# A minibinder against a Nitrospirota zinc/iron-chelating domain-containing protein

Target sequence: MTTKSKFYEKGLRFTCQGSGKCCATRDKYAYVYASFNDRKRIAVLLGMSEQAFRARFTKKSDGRYHLHDGGRDCPFFREQRCTVYAARPRQCRTWPFWPENMEANVWEKEVLSYCPGAGTGRLYKAEEIEEILKRGGEVT

Starting binder, 84 residues: GLRERARPLYEDEFLRRVYRAYRADPDDAESDVFVALPRAGFSAEAAGRIAEEVIRRFARSPPRSEEEAIDILRALLRELIRQQ

Modelled complex:
């Protein structure tokens, strides 16, 4: 008897190349959600209170706060880069290791073909990927 | 200086808070470390690297007790802050 292994059993490579594709408003992403901790971290980076950040940069939809982009690029995407990268929301921080991307076909079609940082760079071992998925799943 | 402003980061009360947050939600622990470092005068980039490394260290080899976690966290923070 054999245990069915994940397609990422030997790990997956990724290093962000700063392409900015995930920061652009597009059909692939509905909202960038920003938890209380996400908002708190960004607010510290911007030198403002969480309350002021929330009022200025977010809207609430379906009980969750998300960045308000007015149907355009992310408000923090400027000059081909994220201006709040060190404090980017968990959703952005965990890309491409999202549960919906953890099928071989999806990985190939939605990640490798889309993100120039995927398939190269740092090797994330299977157990590291599982931990990232665990943290992301707990929030969503 | 920076080292004087970083002293609260080594105190038991803060370290216990980080570990207890890690047990409940690692994102809370990461946030606690991240927001504390700019107040001590570190750049947001350094704060991000340090906070991420704390979470990575705990994930790699989870502490077995609160006392062990505090010792690990203090040593790790001292080393990472010293490198800045």
């Amino acid at each position: 008897m054999t245990t069915k292994s994940k397609f990422y059993e030997k790990g997956l490579r990724f290093t962000c190349q700063g392409s900015g594709k995930c920061c652009a408003t597009r059909d692939k992403y509905a909202y960038v959600y920003a938890s209380f901790n996400d908002r708190k971290r960004i607010a510290v980076l911007l030198g403002m209170s969480e309350q002021a950040f929330r009022a200025r940069f977010t809207k609430k939809s379906d009980g969750r706060y998300h960045l308000h982009d007015g149907g355009r690029d992310c408000p923090f995407f400027r000059e081909q880069r994220c201006t709040v990268y060190a404090a980017r929301p968990r959703q952005c921080r965990t890309w491409p290791f999202w549960p919906e991307n953890m099928e071989a076909n999806v990985w190939e079609k939605e990640v490798l073909s889309y993100c120039p940082g995927a398939g190269t760079g740092r090797l994330y071992k299977a157990e590291e990927i599982e931990e990232i998925l665990k943290r992301g799943g707990e929030v969503t | 200086g920076l080292r004087e402003r970083a002293r609260p980061l080594y105190e038991d009360e803060f370290l216990r808070r980080v570990y207890r947050a890690y047990r409940a939600d690692p994102d809370d622990a990461e946030s606690d470390v991240f927001v504390a470092l700019p107040r001590a005068g570190f750049s947001a980039e350094a704060a991000g690297r340090i906070a991420e490394e704390v979470i990575r260290r705990f994930a790699r080899s989870p502490p077995r007790s609160e006392e062990e976690a505090i010792d690990i966290l203090r040593a790790l923070l001292r080393e990472l802050i010293r490198q800045q």

The site on this zinc/iron-chelating domain-containing protein was mostly helical. One stretch of the target ran from polar and charged residues (Asn37, Asp38, Lys40, Arg41) to a hydrophobic pair, Val44 and Leu45. Nearby lay the loop residues Ala86, Ala87 and Glu138, along with Arg90, Arg93 and Arg135.

The starting binder faced the site mainly with helix 3. Its Asp27 and Glu30 formed salt bridges with target arginines, Asp28 and Ser31 met the target's Asn37, and Phe34, Val35 and Pro38 supplied nonpolar contacts. From helix 4, Ala44 rested against the target's Leu45. All structures and outcomes described here were predicted by computation, and none was measured in an experiment.

## The middle of helix 3 and the Leu45 contact

S31T was predicted to strengthen binding relative to the starting design. The binder's Ser31 had packed only against the target's Asn37, whereas Thr31 hydrogen-bonded to Asn37 and Arg41 and packed against both, as well as Lys40. Threonine keeps the hydroxyl and adds a methyl group, which probably filled the space between these residues and helped orient the hydroxyl. The binder's Pro38 lost its packing against the target's Val44, but the mutation was carried forward.

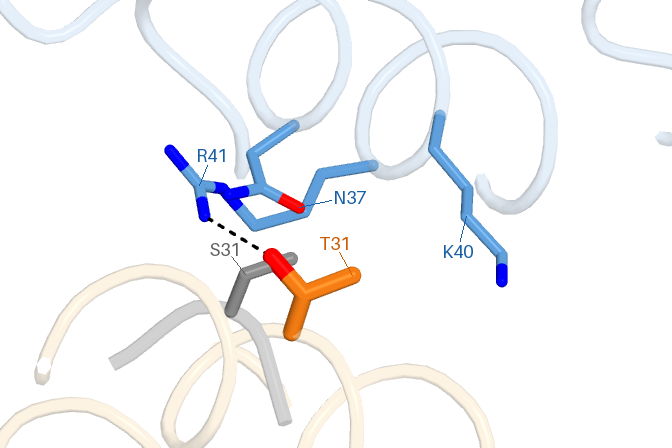
S31T beside target Asn37, Lys40 and Arg41, with the old side chain in gray, the new one in orange and the target's residues in blue. The close-ups each come from a single predicted structure, whose polar contacts are dashed; only those that persist from model to model count as bonds in the text.

E30K ranked far worse than the best design so far and was dropped. The binder's Glu30 had formed a salt bridge with the target's Arg93, and with lysine there the binder could not be placed reliably. The reversal presumably replaced an attraction with a repulsion on an arginine-rich surface.

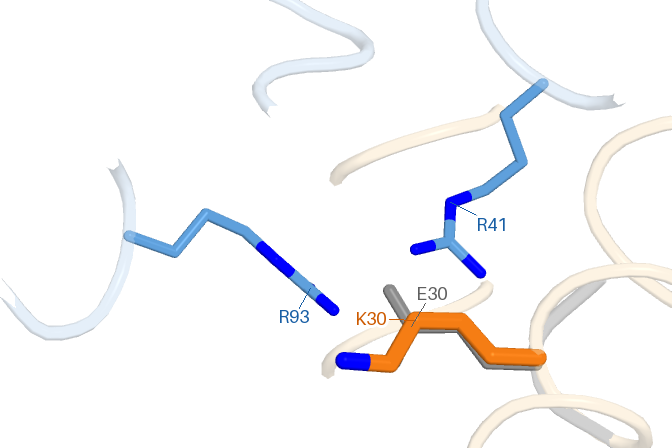
E30K laid onto the earlier design's pose, with target Arg41 and Arg93.

F34Q made a much poorer predicted binder and was not kept. The ring of the binder's Phe34 had lain against the target's Arg41 and Val44, while the glutamine variant had no dependable binding mode. A flexible, polar amide is probably a poor substitute for a broad nonpolar face that can cover both a valine and the stem of an arginine.

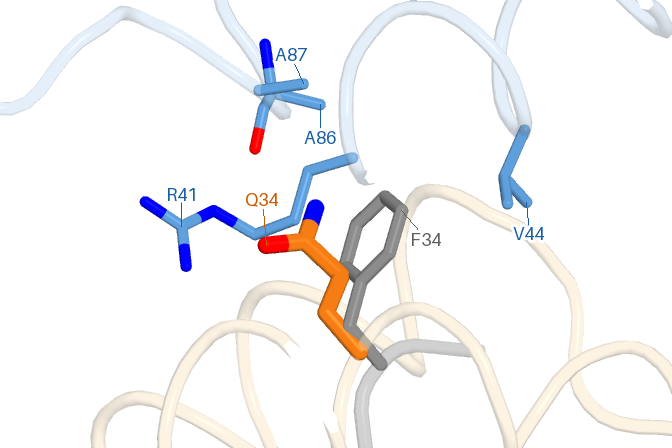
F34Q superimposed on the earlier design's pose, with target Arg41, Val44, Ala86 and Ala87.

F34H was predicted to be strongly deleterious, so phenylalanine stayed. No trustworthy complex emerged to show whether histidine could keep the packing against the target's Arg41 and Val44. Histidine is aromatic but smaller and more polar, which suggests that a flat ring alone was not enough.

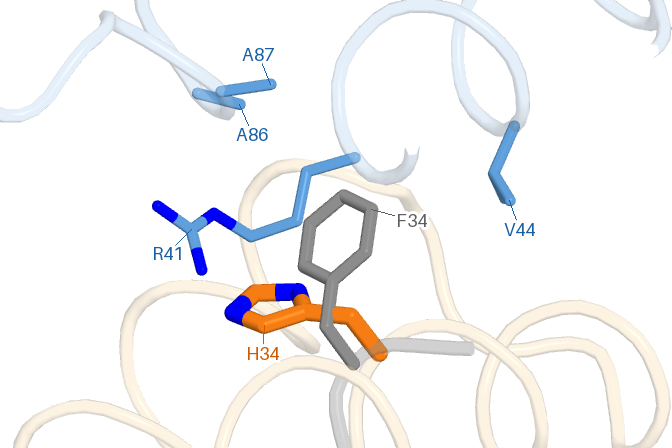
F34H laid onto the earlier design's pose, near target Arg41, Val44, Ala86 and Ala87.

With T31Y, the design ranked far worse, and Thr31 was retained. The threonine had fitted among the target's Asn37, Lys40 and Arg41, but the tyrosine variant's placement was uncertain. Tyrosine carries its hydroxyl at the far end of a large ring, so it likely could neither fit that space nor reproduce the hydrogen bonds.

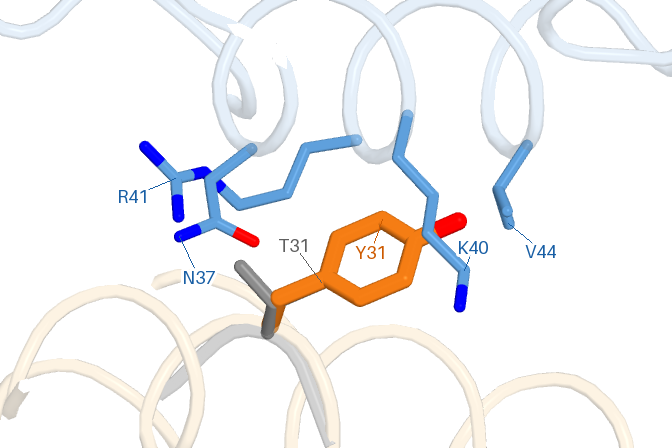
T31Y overlaid on the earlier design's pose, with target Asn37, Lys40, Arg41 and Val44.

A44K was predicted to weaken binding greatly and was discarded. The binder's Ala44 had touched the target's Leu45, and the lysine variant gave no convincing docked arrangement. A long, positive side chain may have been unsuited both to this close hydrophobic contact and to the generally basic site.

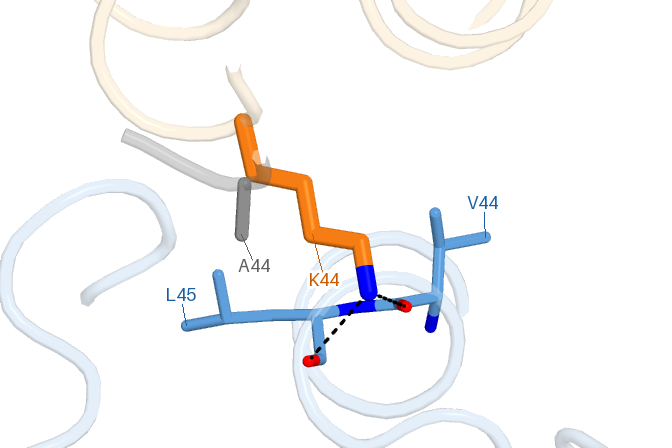
The binder's A44K mutation, with target Val44 and Leu45.

F34L ranked far below the best design so far and was set aside. Where the binder's Phe34 had packed against the target's Arg41 and Val44, leucine left the complex poorly defined. Hydrophobicity alone therefore seemed insufficient. Together with the glutamine and histidine variants, this pointed to a need for a side chain that is at once large, flat and nonpolar.

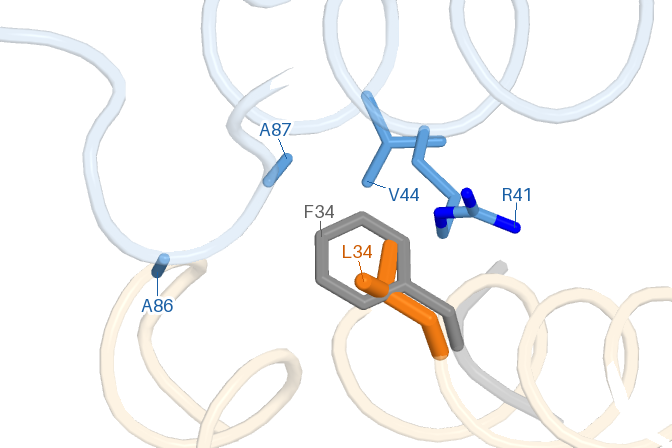
F34L with target Arg41, Val44, Ala86 and Ala87.

## The start of helix 3

D28A gave a better predicted binder and joined S31T in the best design so far. The binder's Asp28 had hydrogen-bonded to the target's Asn37, which Ala28 only grazed. Neighbouring contacts rearranged: the binder's Asp25 gained a hydrogen bond to Asn37, and Glu30 gained a salt bridge with the target's Arg90. Meanwhile Asn37 lost its packing with the binder's Asp27 and its hydrogen bond with Thr31. Alanine's strong helical preference may have steadied this turn, while Asp25 made up for the bond that Asp28 had provided.

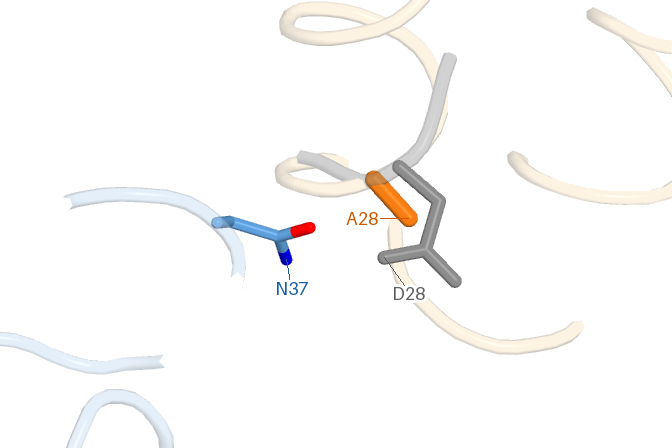
D28A next to target Asn37.

D27T was predicted to weaken binding sharply and was rejected. The binder's Asp27 had hydrogen-bonded to the target's Asn37 and formed salt bridges with Arg41 and Arg90, despite lying near the negative Asp38. Thr27 instead packed against Asn37 and Glu138 and hydrogen-bonded to Arg135. The binder's Asp25 also lost its bond to Asn37, and Glu30 lost its bridges to Arg90 and Arg93. The charge at position 27 apparently anchored a wider polar network, which outweighed any repulsion from Asp38.

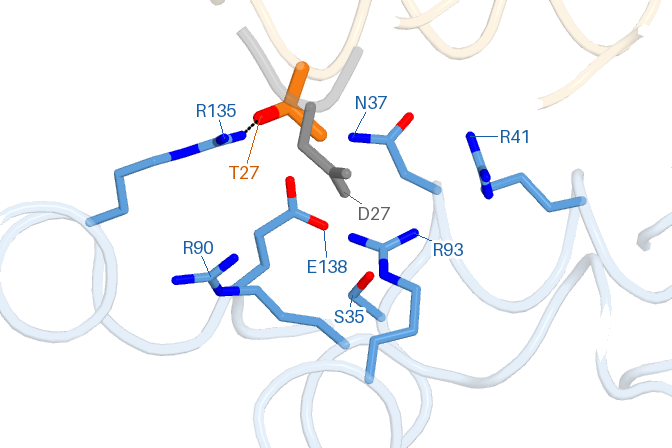
D27T among target Asn37, Arg41, Arg90, Arg93, Arg135 and Glu138.

## Along the target helix from Asn37 to Leu45

A44D ranked worse, and alanine was kept. The binder's Asp44 still packed against the target's Leu45, as Ala44 had. Elsewhere, the binder's Phe34 exchanged contact with the target's Val44 for Ala86, and Asp27 regained packing against Asn37. The likely cost was placing a carboxylate against a leucine, with no partner to compensate for displaced water.

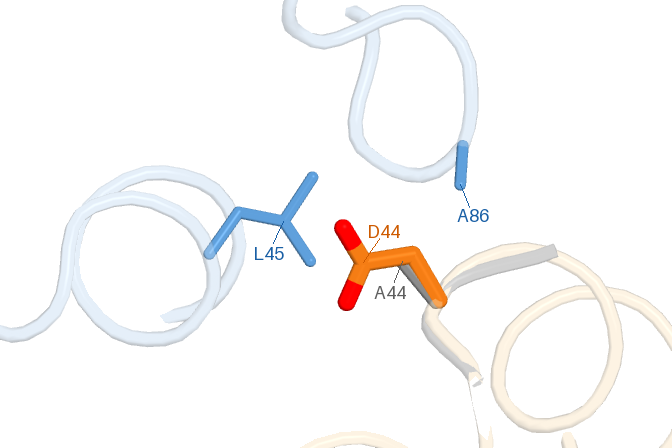
The binder's A44D mutation, with target Leu45 and Ala86.

V35N was a much poorer predicted binder and went no further. The binder's Val35 had packed against the target's Lys40 and Val44, while Asn35 reached only Val44. The binder's Phe34 also came away from Val44, and its Ala44 from Leu45. A polar amide at this position seemed to loosen the whole hydrophobic patch.

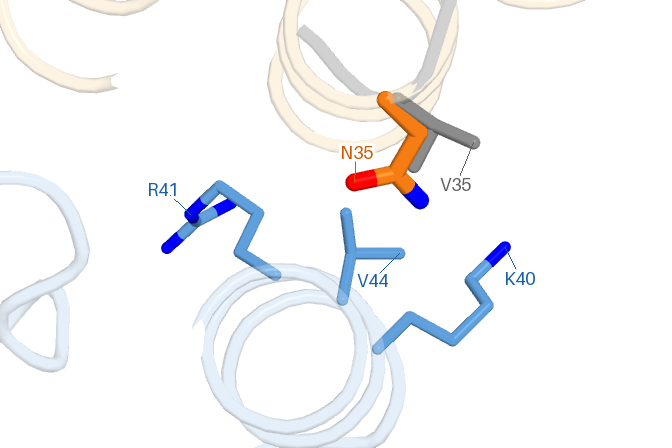
V35N with target Lys40, Arg41 and Val44.

A28V was predicted to be highly deleterious, leaving Ala28 in place. Both side chains made only marginal contact with the target's Asn37, although the variant lost the hydrogen bond from the binder's Asp25 to that residue. The contacts hardly explain so large a drop. One possibility is that valine, like the original aspartate, suited the helix less well than alanine.

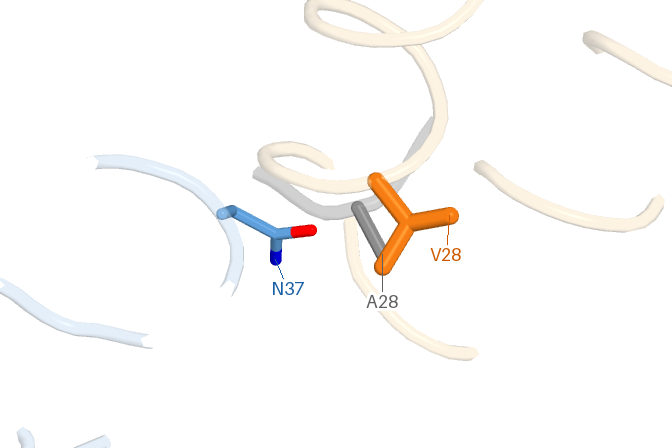
A28V next to target Asn37.

T31Q ranked far worse and was not adopted. The binder's Thr31 had packed against the target's Asn37, Lys40 and Arg41 and hydrogen-bonded to Arg41, whereas the glutamine variant could not be docked with confidence. As with tyrosine, the ability to hydrogen-bond was probably of little use on a side chain too long for the space.

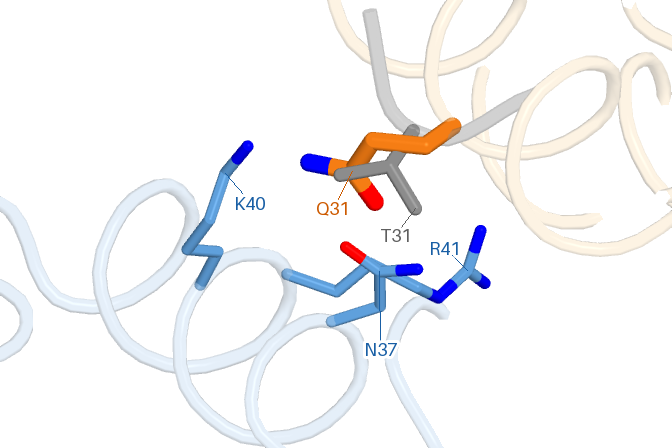
T31Q with target Asn37, Lys40 and Arg41.

P38V was predicted to be beneficial and was carried forward with S31T+D28A. The binder's Pro38 had scarcely reached the target's Val44, but Val38 packed against both Val44 and Leu45. The binder's Phe34 also gained contact with the target's Ala86. Valine probably covered the hydrophobic pair more fully, and replacing proline may have helped helix 3 by restoring a backbone NH.

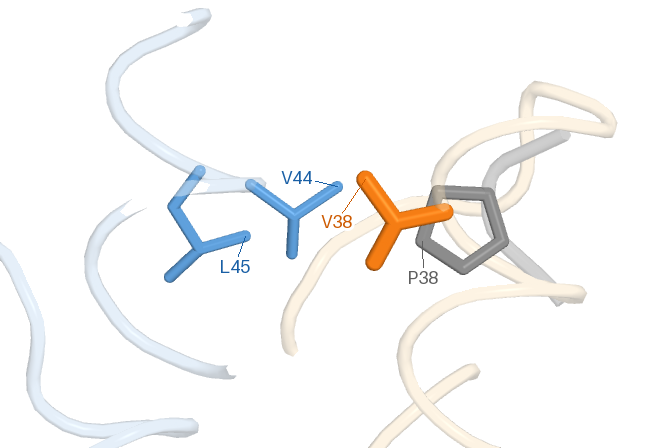
P38V with target Val44 and Leu45.

## Helix 4 of the binder

A44Y made a far poorer predicted binder than the best design so far and was dropped. The binder's Tyr44 kept alanine's packing against the target's Leu45 and added a hydrogen bond to its backbone. However, the binder's Phe34 lost contact with Leu45 and Ala86, and Thr31 lost its packing against Asn37. The bulky ring may have pushed helix 3 out of position, costing more than the new bond provided.

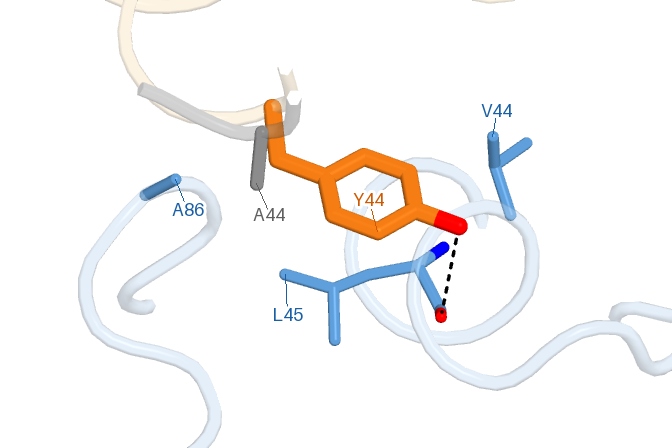
The binder's A44Y mutation, with target Val44, Leu45 and Ala86.

E52D was predicted to be roughly neutral and was not retained. The binder's Glu52 had only brushed the target's Arg93, and Asp52 sat near the like-charged Glu138 of the target. The binder's Glu30 lost a salt bridge with Arg135, with little apparent effect. Position 52 was probably too peripheral for the length of its acidic side chain to matter much.

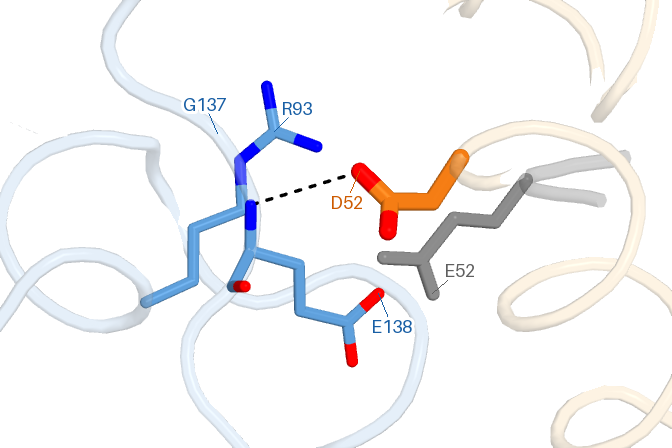
E52D with target Arg93, Gly137 and Glu138.

## The whole interface

The best design overall was S31T+D28A+P38V. It ranked far better than the starting design, and its interface was predicted with confidence.

Final binder sequence: GLRERARPLYEDEFLRRVYRAYRADPDAAETDVFVALVRAGFSAEAAGRIAEEVIRRFARSPPRSEEEAIDILRALLRELIRQQ

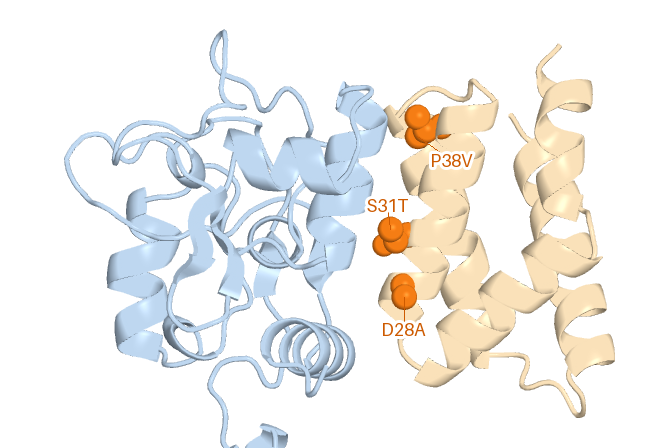
The final complex, with the target in pale blue, the binder in pale orange and the side chains changed by S31T+D28A+P38V as orange spheres.

The predictions favored a binder helix that is acidic at one end and hydrophobic at the other. At the acidic end, Asp27 paired with the target's Arg41 and Arg90, and Glu30 with Arg93 and Arg135. The binder's Asp25 and Asp32 also engaged the target's Asn37 and Lys40, respectively, though neither was varied. Among the residues tried, position 28 did best as alanine and position 31 as threonine, a compact side chain able both to pack and to hydrogen-bond.

At the hydrophobic end, the predictions favored Phe34, spanning the target's Arg41, Val44, Leu45, Ala86 and Ala87. Valines at binder positions 35 and 38 and a small alanine at 44 completed the cover over the target's Val44 and Leu45.

On the binder, the predictions argued against removing or reversing the negative charge at 27 or 30, valine at 28, long side chains at 31, smaller or more polar replacements at 34, a polar residue at 35, and charge or bulk at 44.